Minibinder substitutions against a Catellatospora STAS domain-containing protein

The target was a STAS domain-containing protein from Catellatospora.

Target sequence: MTAALRLRLYSTALGLYLTAGGRLDTASAHRLTTTIDLALRRLRPSRLVLDLRDVDHIDAAGVATLIACRRDVRARGAELRITQPSACVRATVRACGADDLLAPAPGTRPQLPPAAALRRSHRPGRHCLRPPRLGRLSLSRRPHR

Starting minibinder sequence: SDYEEIKRLLKKLAKTKDPKERIKIAKKILEIYERSGFEDSAGAKLNVMKSNDNILIQFDDPKGGNTFFIVDLKTGKKEVIGKPQ

Binding was never measured; every structure and outcome described here was a computed prediction.

Step 1 made M49R, F68Y, I81L and K83E in the starting binder, the first incumbent. Met49 had rested on target Tyr10 and Ser11, Phe68 on target Leu7, Leu9 and Thr35, and Ile81 on target Thr34 and Leu38; Lys83 had no regular partner. Following these substitutions, the predicted complex was far less stable. The binder could not be placed reliably, and no single substitution could be blamed.

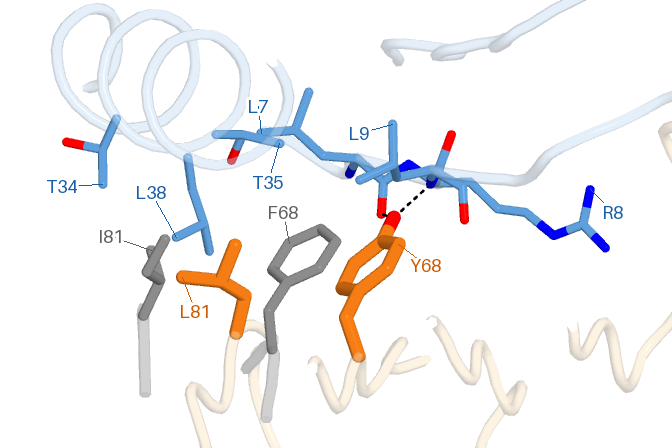
F68Y and I81L by target Leu7, Leu9, Thr34 and Leu38, with old side chains gray, new ones orange and target residues blue. These views use one predicted model apiece and draw its polar contacts as dashes; the discussion ignores those that don't recur across predictions.

Step 2 was I70F, at an isoleucine that lay against target Leu38, Arg42 and Leu43. Predicted affinity stood far below the incumbent's. The phenylalanine kept those neighbors and added a hydrogen bond from its backbone to Arg42, so the contacts did not explain the drop. The ring may have been too bulky for the site.

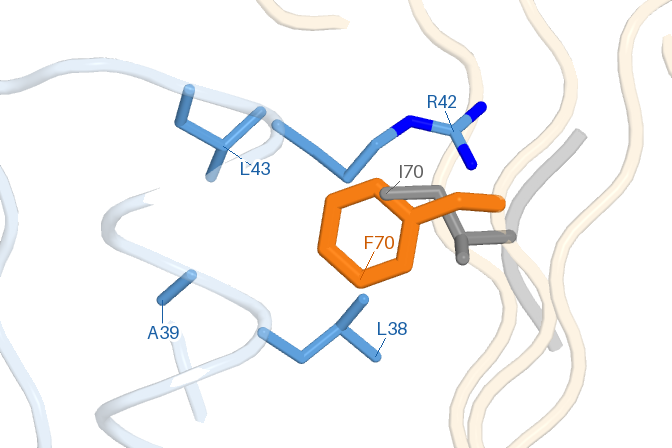
I70F among target Leu38, Arg42 and Leu43.

Step 3, M49F, replaced the methionine lying on target Tyr10 and Ser11. It left the design a stronger predicted binder and the new incumbent. The binder shifted, and Phe49 kept both partners while also reaching target Leu9, Leu16 and Leu43. A broad, rigid ring probably covered this hydrophobic patch better than a flexible chain.

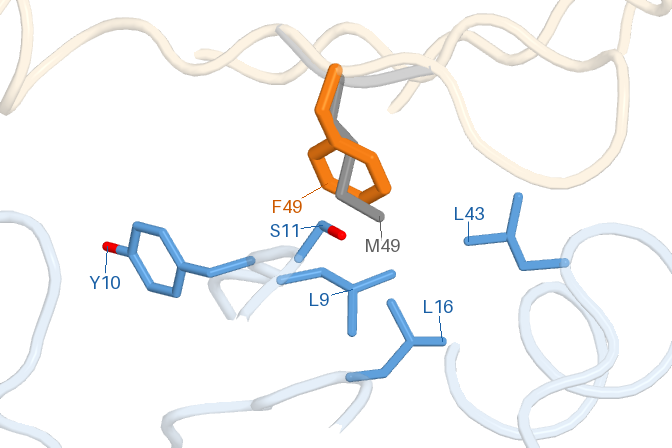
M49F with target Leu9, Tyr10, Ser11, Leu16 and Leu43, the old binder overlaid on the new pose.

Step 4 put A42P and K45P into a binder loop, where Ala42 had no lasting contact and Lys45 grazed target Arg8. The pair was computed to destabilize binding. In an altered pose, Pro42 met target Arg119 and Pro45 had no consistent partner. Two prolines may have stiffened the loop unfavorably.

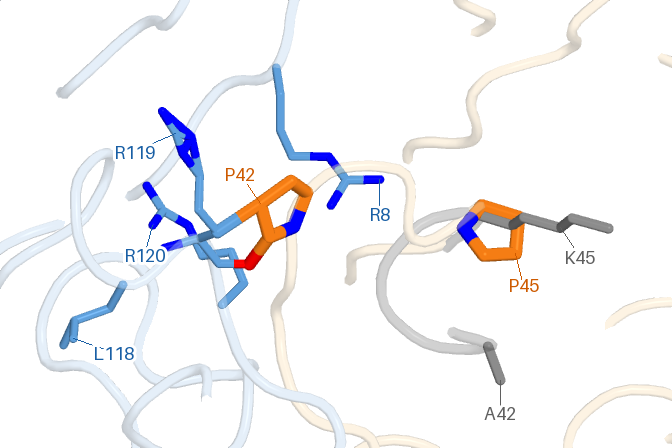
A42P and K45P with target Arg8 and Arg119, the old binder overlaid on the new pose.

Step 5 combined D40T and N66I. Binder Asp40 had no regular partner, while Asn66 lay against target Leu7 and hydrogen-bonded to its backbone. Following the substitutions, the modelled complex was less stable. Thr40 stayed unengaged, and Ile66 only brushed target Leu7 and Arg31. An isoleucine side chain cannot hydrogen-bond, which may have contributed.

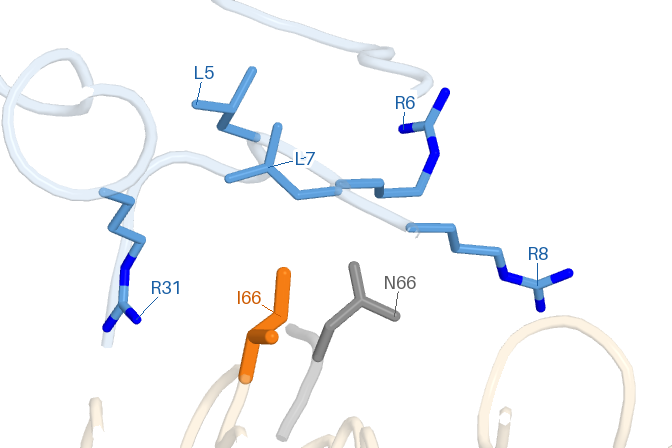
N66I near target Leu7 and Arg31.

Step 6 made L46Y, F49Q, N54I and V71Y. Binder Phe49 had covered the hydrophobic patch, Asn54 had hydrogen-bonded to the backbone and side chain of target Arg42, and Leu46 and Val71 had grazed target Arg8 and Arg42, respectively. Computed affinity fell far below the incumbent's. No dependable pose emerged; losing the ring or the asparagine's hydrogen bonds was a plausible cause.

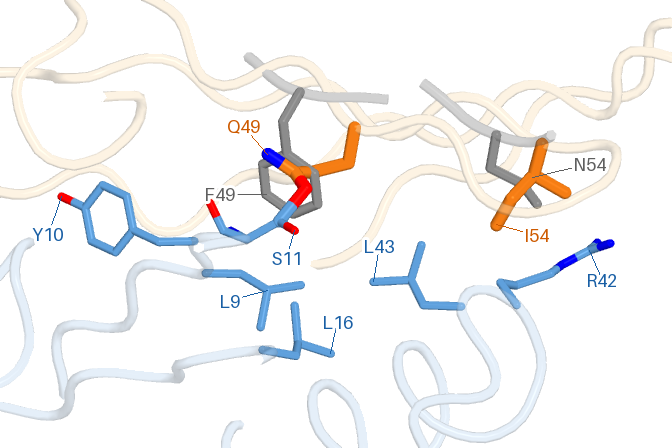
F49Q and N54I with target Leu9, Tyr10, Arg42 and Leu43.

Step 7 brought D40L, S51A, D72E and E79Q. Binder Glu79 had lain on target Leu38 and formed salt bridges with Arg41 and Arg42. Binder Ser51 and Asp72 had skimmed target Leu43 and Arg42, respectively, and Asp40 was unengaged. The set left a far weaker predicted binder. Its placement was uncertain, though removing negative charge opposite an arginine-rich surface may have mattered.

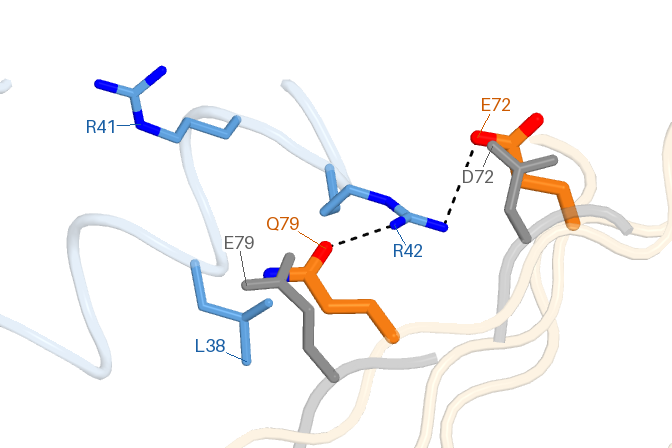
E79Q and D72E by target Leu38, Arg41 and Arg42.

Step 8 made G43Q, K45R, S51K and N66D. The backbone of binder Gly43 had hydrogen-bonded to target Arg8, which Lys45 grazed; Ser51 had skimmed target Leu43, and Asn66 had bonded to the backbone of target Leu7. The computed verdict was stabilizing, and this variant became the incumbent. In the shifted complex, Asp66 kept the Leu7 bond and gained a salt bridge to target Arg31, while Lys51 and Asn52 settled against target Leu43 and Arg44, respectively. Gln43 just reached target Cys128, and Arg45 grazed Arg8. The gain could not be assigned to one substitution.

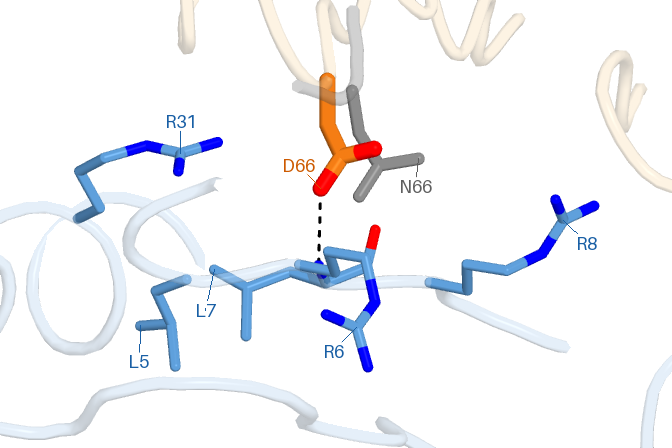
N66D near target Leu7 and Arg31.

Step 9 paired L56V with D66N. Binder Leu56 had lightly touched target Leu9 and Leu43, and Asp66 had held target Leu7 and Arg31. Following both substitutions, the predicted complex was less stable. Val56 sat against Leu43, while Asn66 met target Arg6, kept the Leu7 bond and traded the salt bridge for a backbone hydrogen bond. Either the shorter side chain or the lost charge could have been responsible.

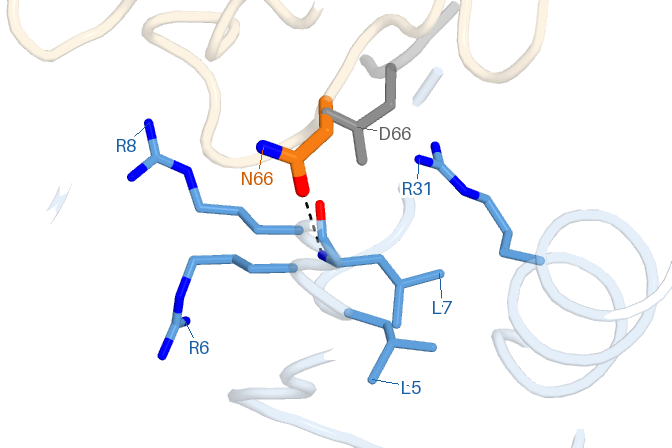
D66N with target Arg6, Leu7 and Arg31.

Step 10 made D66N alone, again replacing the aspartate bonded to target Leu7 and Arg31. Predicted affinity stood about level with that of the incumbent, which was retained. Asn66 made only glancing contacts with target Leu5, Arg6, Leu7 and Arg31. The salt bridge therefore seemed dispensable, pointing to L56V as the likelier liability in step 9.

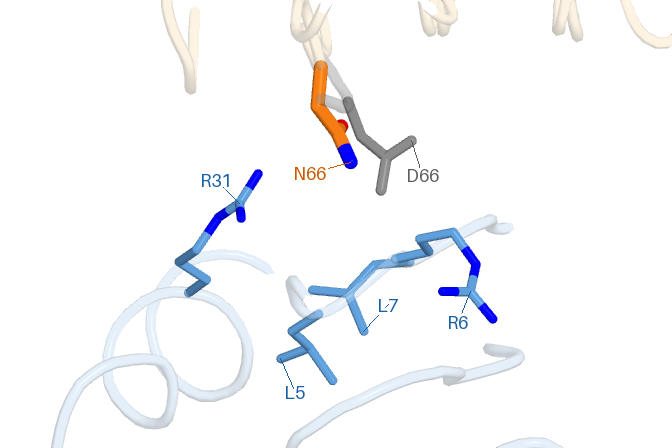
D66N beside target Leu5, Arg6, Leu7 and Arg31.

Step 11 combined Q58N and F68I. Binder Gln58 had hydrogen-bonded to the backbone of target Leu7 and Leu9 and leaned on Arg8; Phe68 had covered target Leu7, Leu9 and Thr35. The pair gave a stronger predicted binder and was carried forward. Asn58 kept the Leu9 bond, and Ile68 only brushed Leu9 and Thr35. Binder Asn47 lost its bond to Leu9, but Asp40 and Ala42 reached target Tyr10, with Asp40 also bonding to the backbone of target Ser11. The smaller side chains may have let the binder reseat and engage that loop.

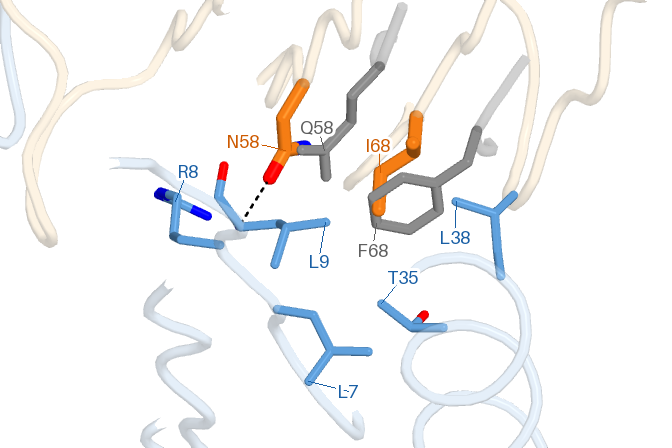
F68I and Q58N with target Leu7, Arg8, Leu9 and Thr35.

Step 12 was F38W, at a binder loop residue that grazed target Arg141. It was computed to be roughly neutral for binding and was not kept. Trp38 found no lasting partner, suggesting that this position contributed little.

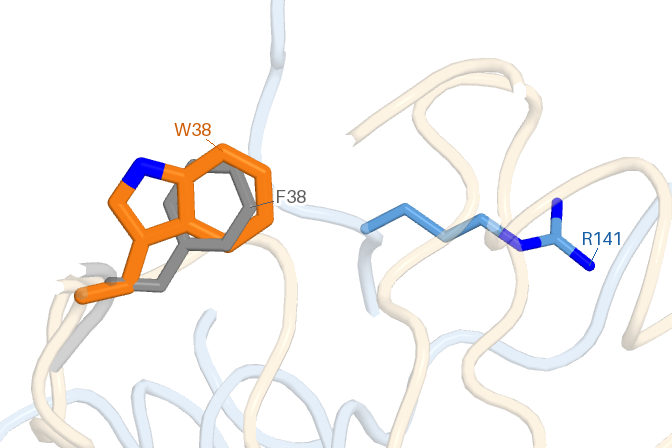
F38W with target Arg141.

Step 13 made D66N and E79D. Binder Asp66 now rested on target Leu7, and Glu79 lay on target Leu38 while pairing with Arg41 and Arg42. Following the substitutions, the modelled complex was less stable. Asn66 met target Arg6 and bonded to the Leu7 backbone, Asp79 lost the Arg41 bridge, and binder Asp40 and Ala42 left Tyr10. Aspartate was probably too short to serve both arginines, although it was not tested alone.

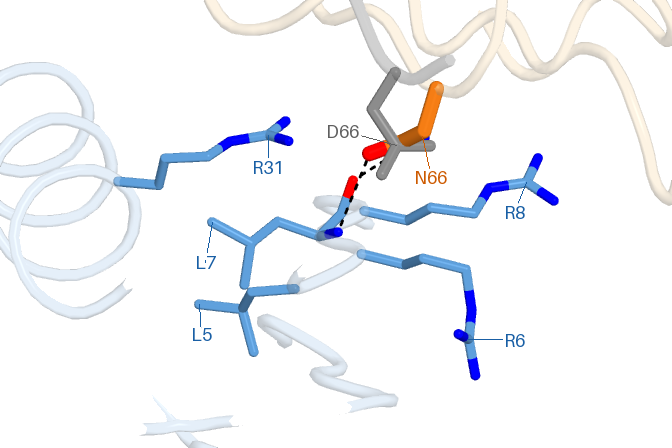
D66N near target Arg6, Leu7 and Arg31.

Step 14 brought S41N, D72E, K78R and E79R. Binder Ser41 and Asp72 had skimmed target Tyr10 and Arg42, respectively, Lys78 was unengaged, and Glu79 had bridged the two arginines. Expected affinity stood below the incumbent's. The first three replacements made only light contacts, and binder Asp40 lost its hold. Arg79 still lay on target Leu38 but put positive charge beside Arg41, a likely source of repulsion.

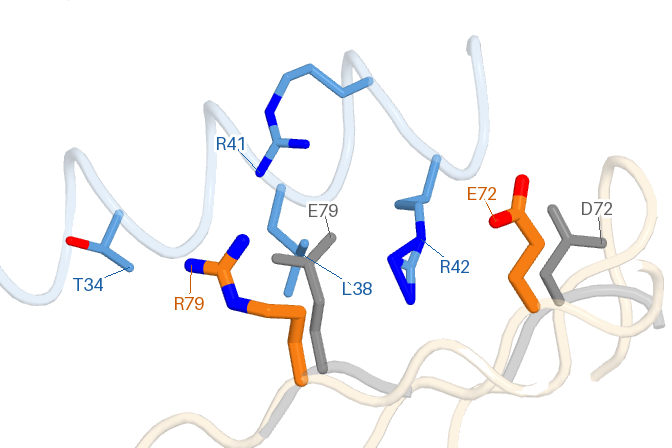
E79R and D72E by target Leu38, Arg41 and Arg42.

Step 15 paired F49L with V71A. Binder Phe49 had spanned target Leu9, Tyr10, Ser11, Leu16 and Leu43, whereas Val71 scarcely reached target Arg42. The pair left a far weaker predicted binder. Ala71 remained marginal, and Leu49 kept only Tyr10 and Ser11, like the original methionine. Losing the ring's reach to the target leucines was the likelier cause.

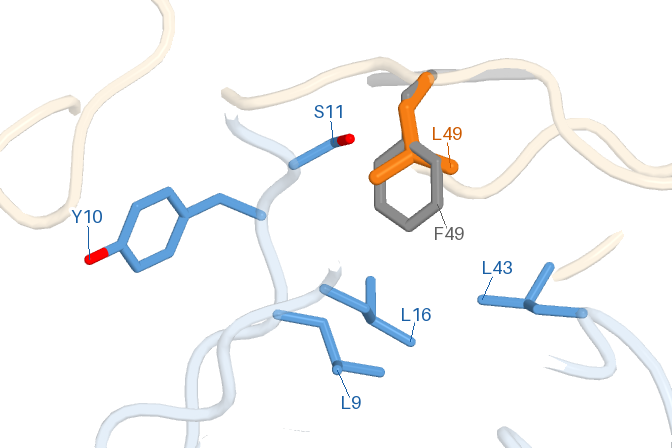
F49L with target Leu9, Tyr10, Ser11, Leu16 and Leu43.

Step 16 made E79I and I81L. Both old residues had touched target Leu38, with Glu79 also bridging target Arg41 and Arg42 and Ile81 meeting target Thr34. The predicted verdict was strongly destabilizing. Ile79 lay on Leu38 and Arg42 without salt bridges, and Leu81 exchanged Thr34 for target Thr35. As the pose moved, binder Ile70 lost Leu38 and Asp40 disengaged. Nonpolar contact probably could not replace the charge pairing, though I81L may have shared the blame.

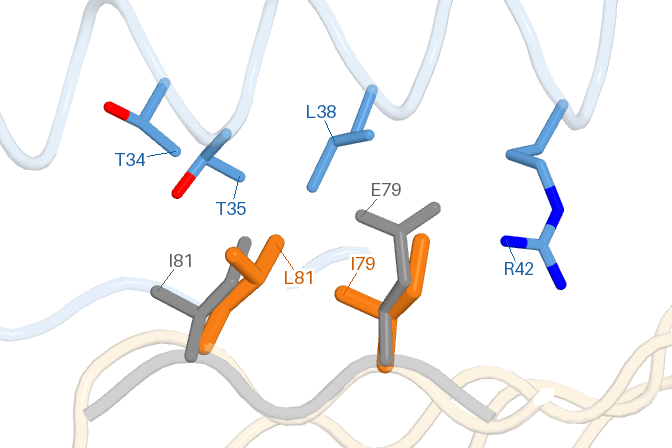
I81L and E79I with target Thr34, Thr35, Leu38 and Arg42, the old binder overlaid on the new pose.

Step 17 combined A42V, N47T, L56I and K78F. Binder Ala42 and Asn47 had rested on target Tyr10 and Leu56 on target Leu9; Lys78 had no regular partner. Following these substitutions, the predicted complex was far less stable. Val42, Thr47 and Phe78 made no lasting contacts, Ile56 moved to target Leu43, Phe49 lost that leucine, and Asp40 disengaged. The new beta-branched side chains may have disturbed the fit around Leu9 and Tyr10.

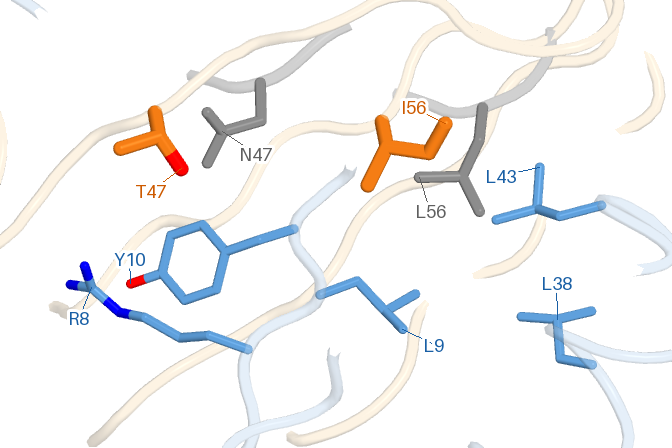
L56I and N47T with target Leu9, Tyr10 and Leu43.

The best design overall came from step 11 and was predicted to bind far better than the start. It carried G43Q, K45R, M49F, S51K, Q58N, N66D and F68I.

Final sequence: SDYEEIKRLLKKLAKTKDPKERIKIAKKILEIYERSGFEDSAQARLNVFKKNDNILINFDDPKGGDTIFIVDLKTGKKEVIGKPQ

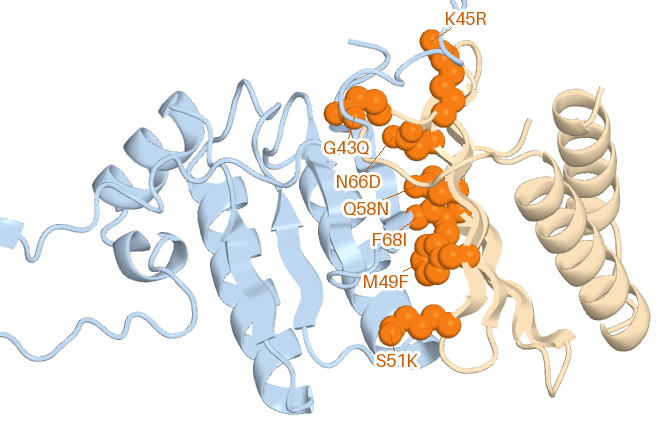
The whole final complex, with the target pale blue, the binder pale orange and side chains differing from the start as orange spheres.

The predictions favored an aromatic ring at binder position 49, reaching target Leu9, Tyr10, Leu16 and Leu43; this was the only gain traced to one substitution. They also favored isoleucine over phenylalanine at 70, against target Leu38, Arg42 and Leu43. Grouped substitutions supported glutamate at 79, long enough to pair with target Arg41 and Arg42, along with leucine at 56 and isoleucine at 81. In the favored interface, binder Asn52, Asn54 and Asn58 hydrogen-bonded to the target backbone, Asp60 paired with target Arg8, and Asp40, Ala42 and Asn47 gathered at target Tyr10. Smaller residues at 58 and 68 helped as a pair, while charge at 66 and ring size at 38 mattered little where tested. The predictions disfavored variants that removed the ring at 49, shortened, neutralized or reversed the acid at 79, put a beta-branched residue at 56, or placed prolines at 42 and 45.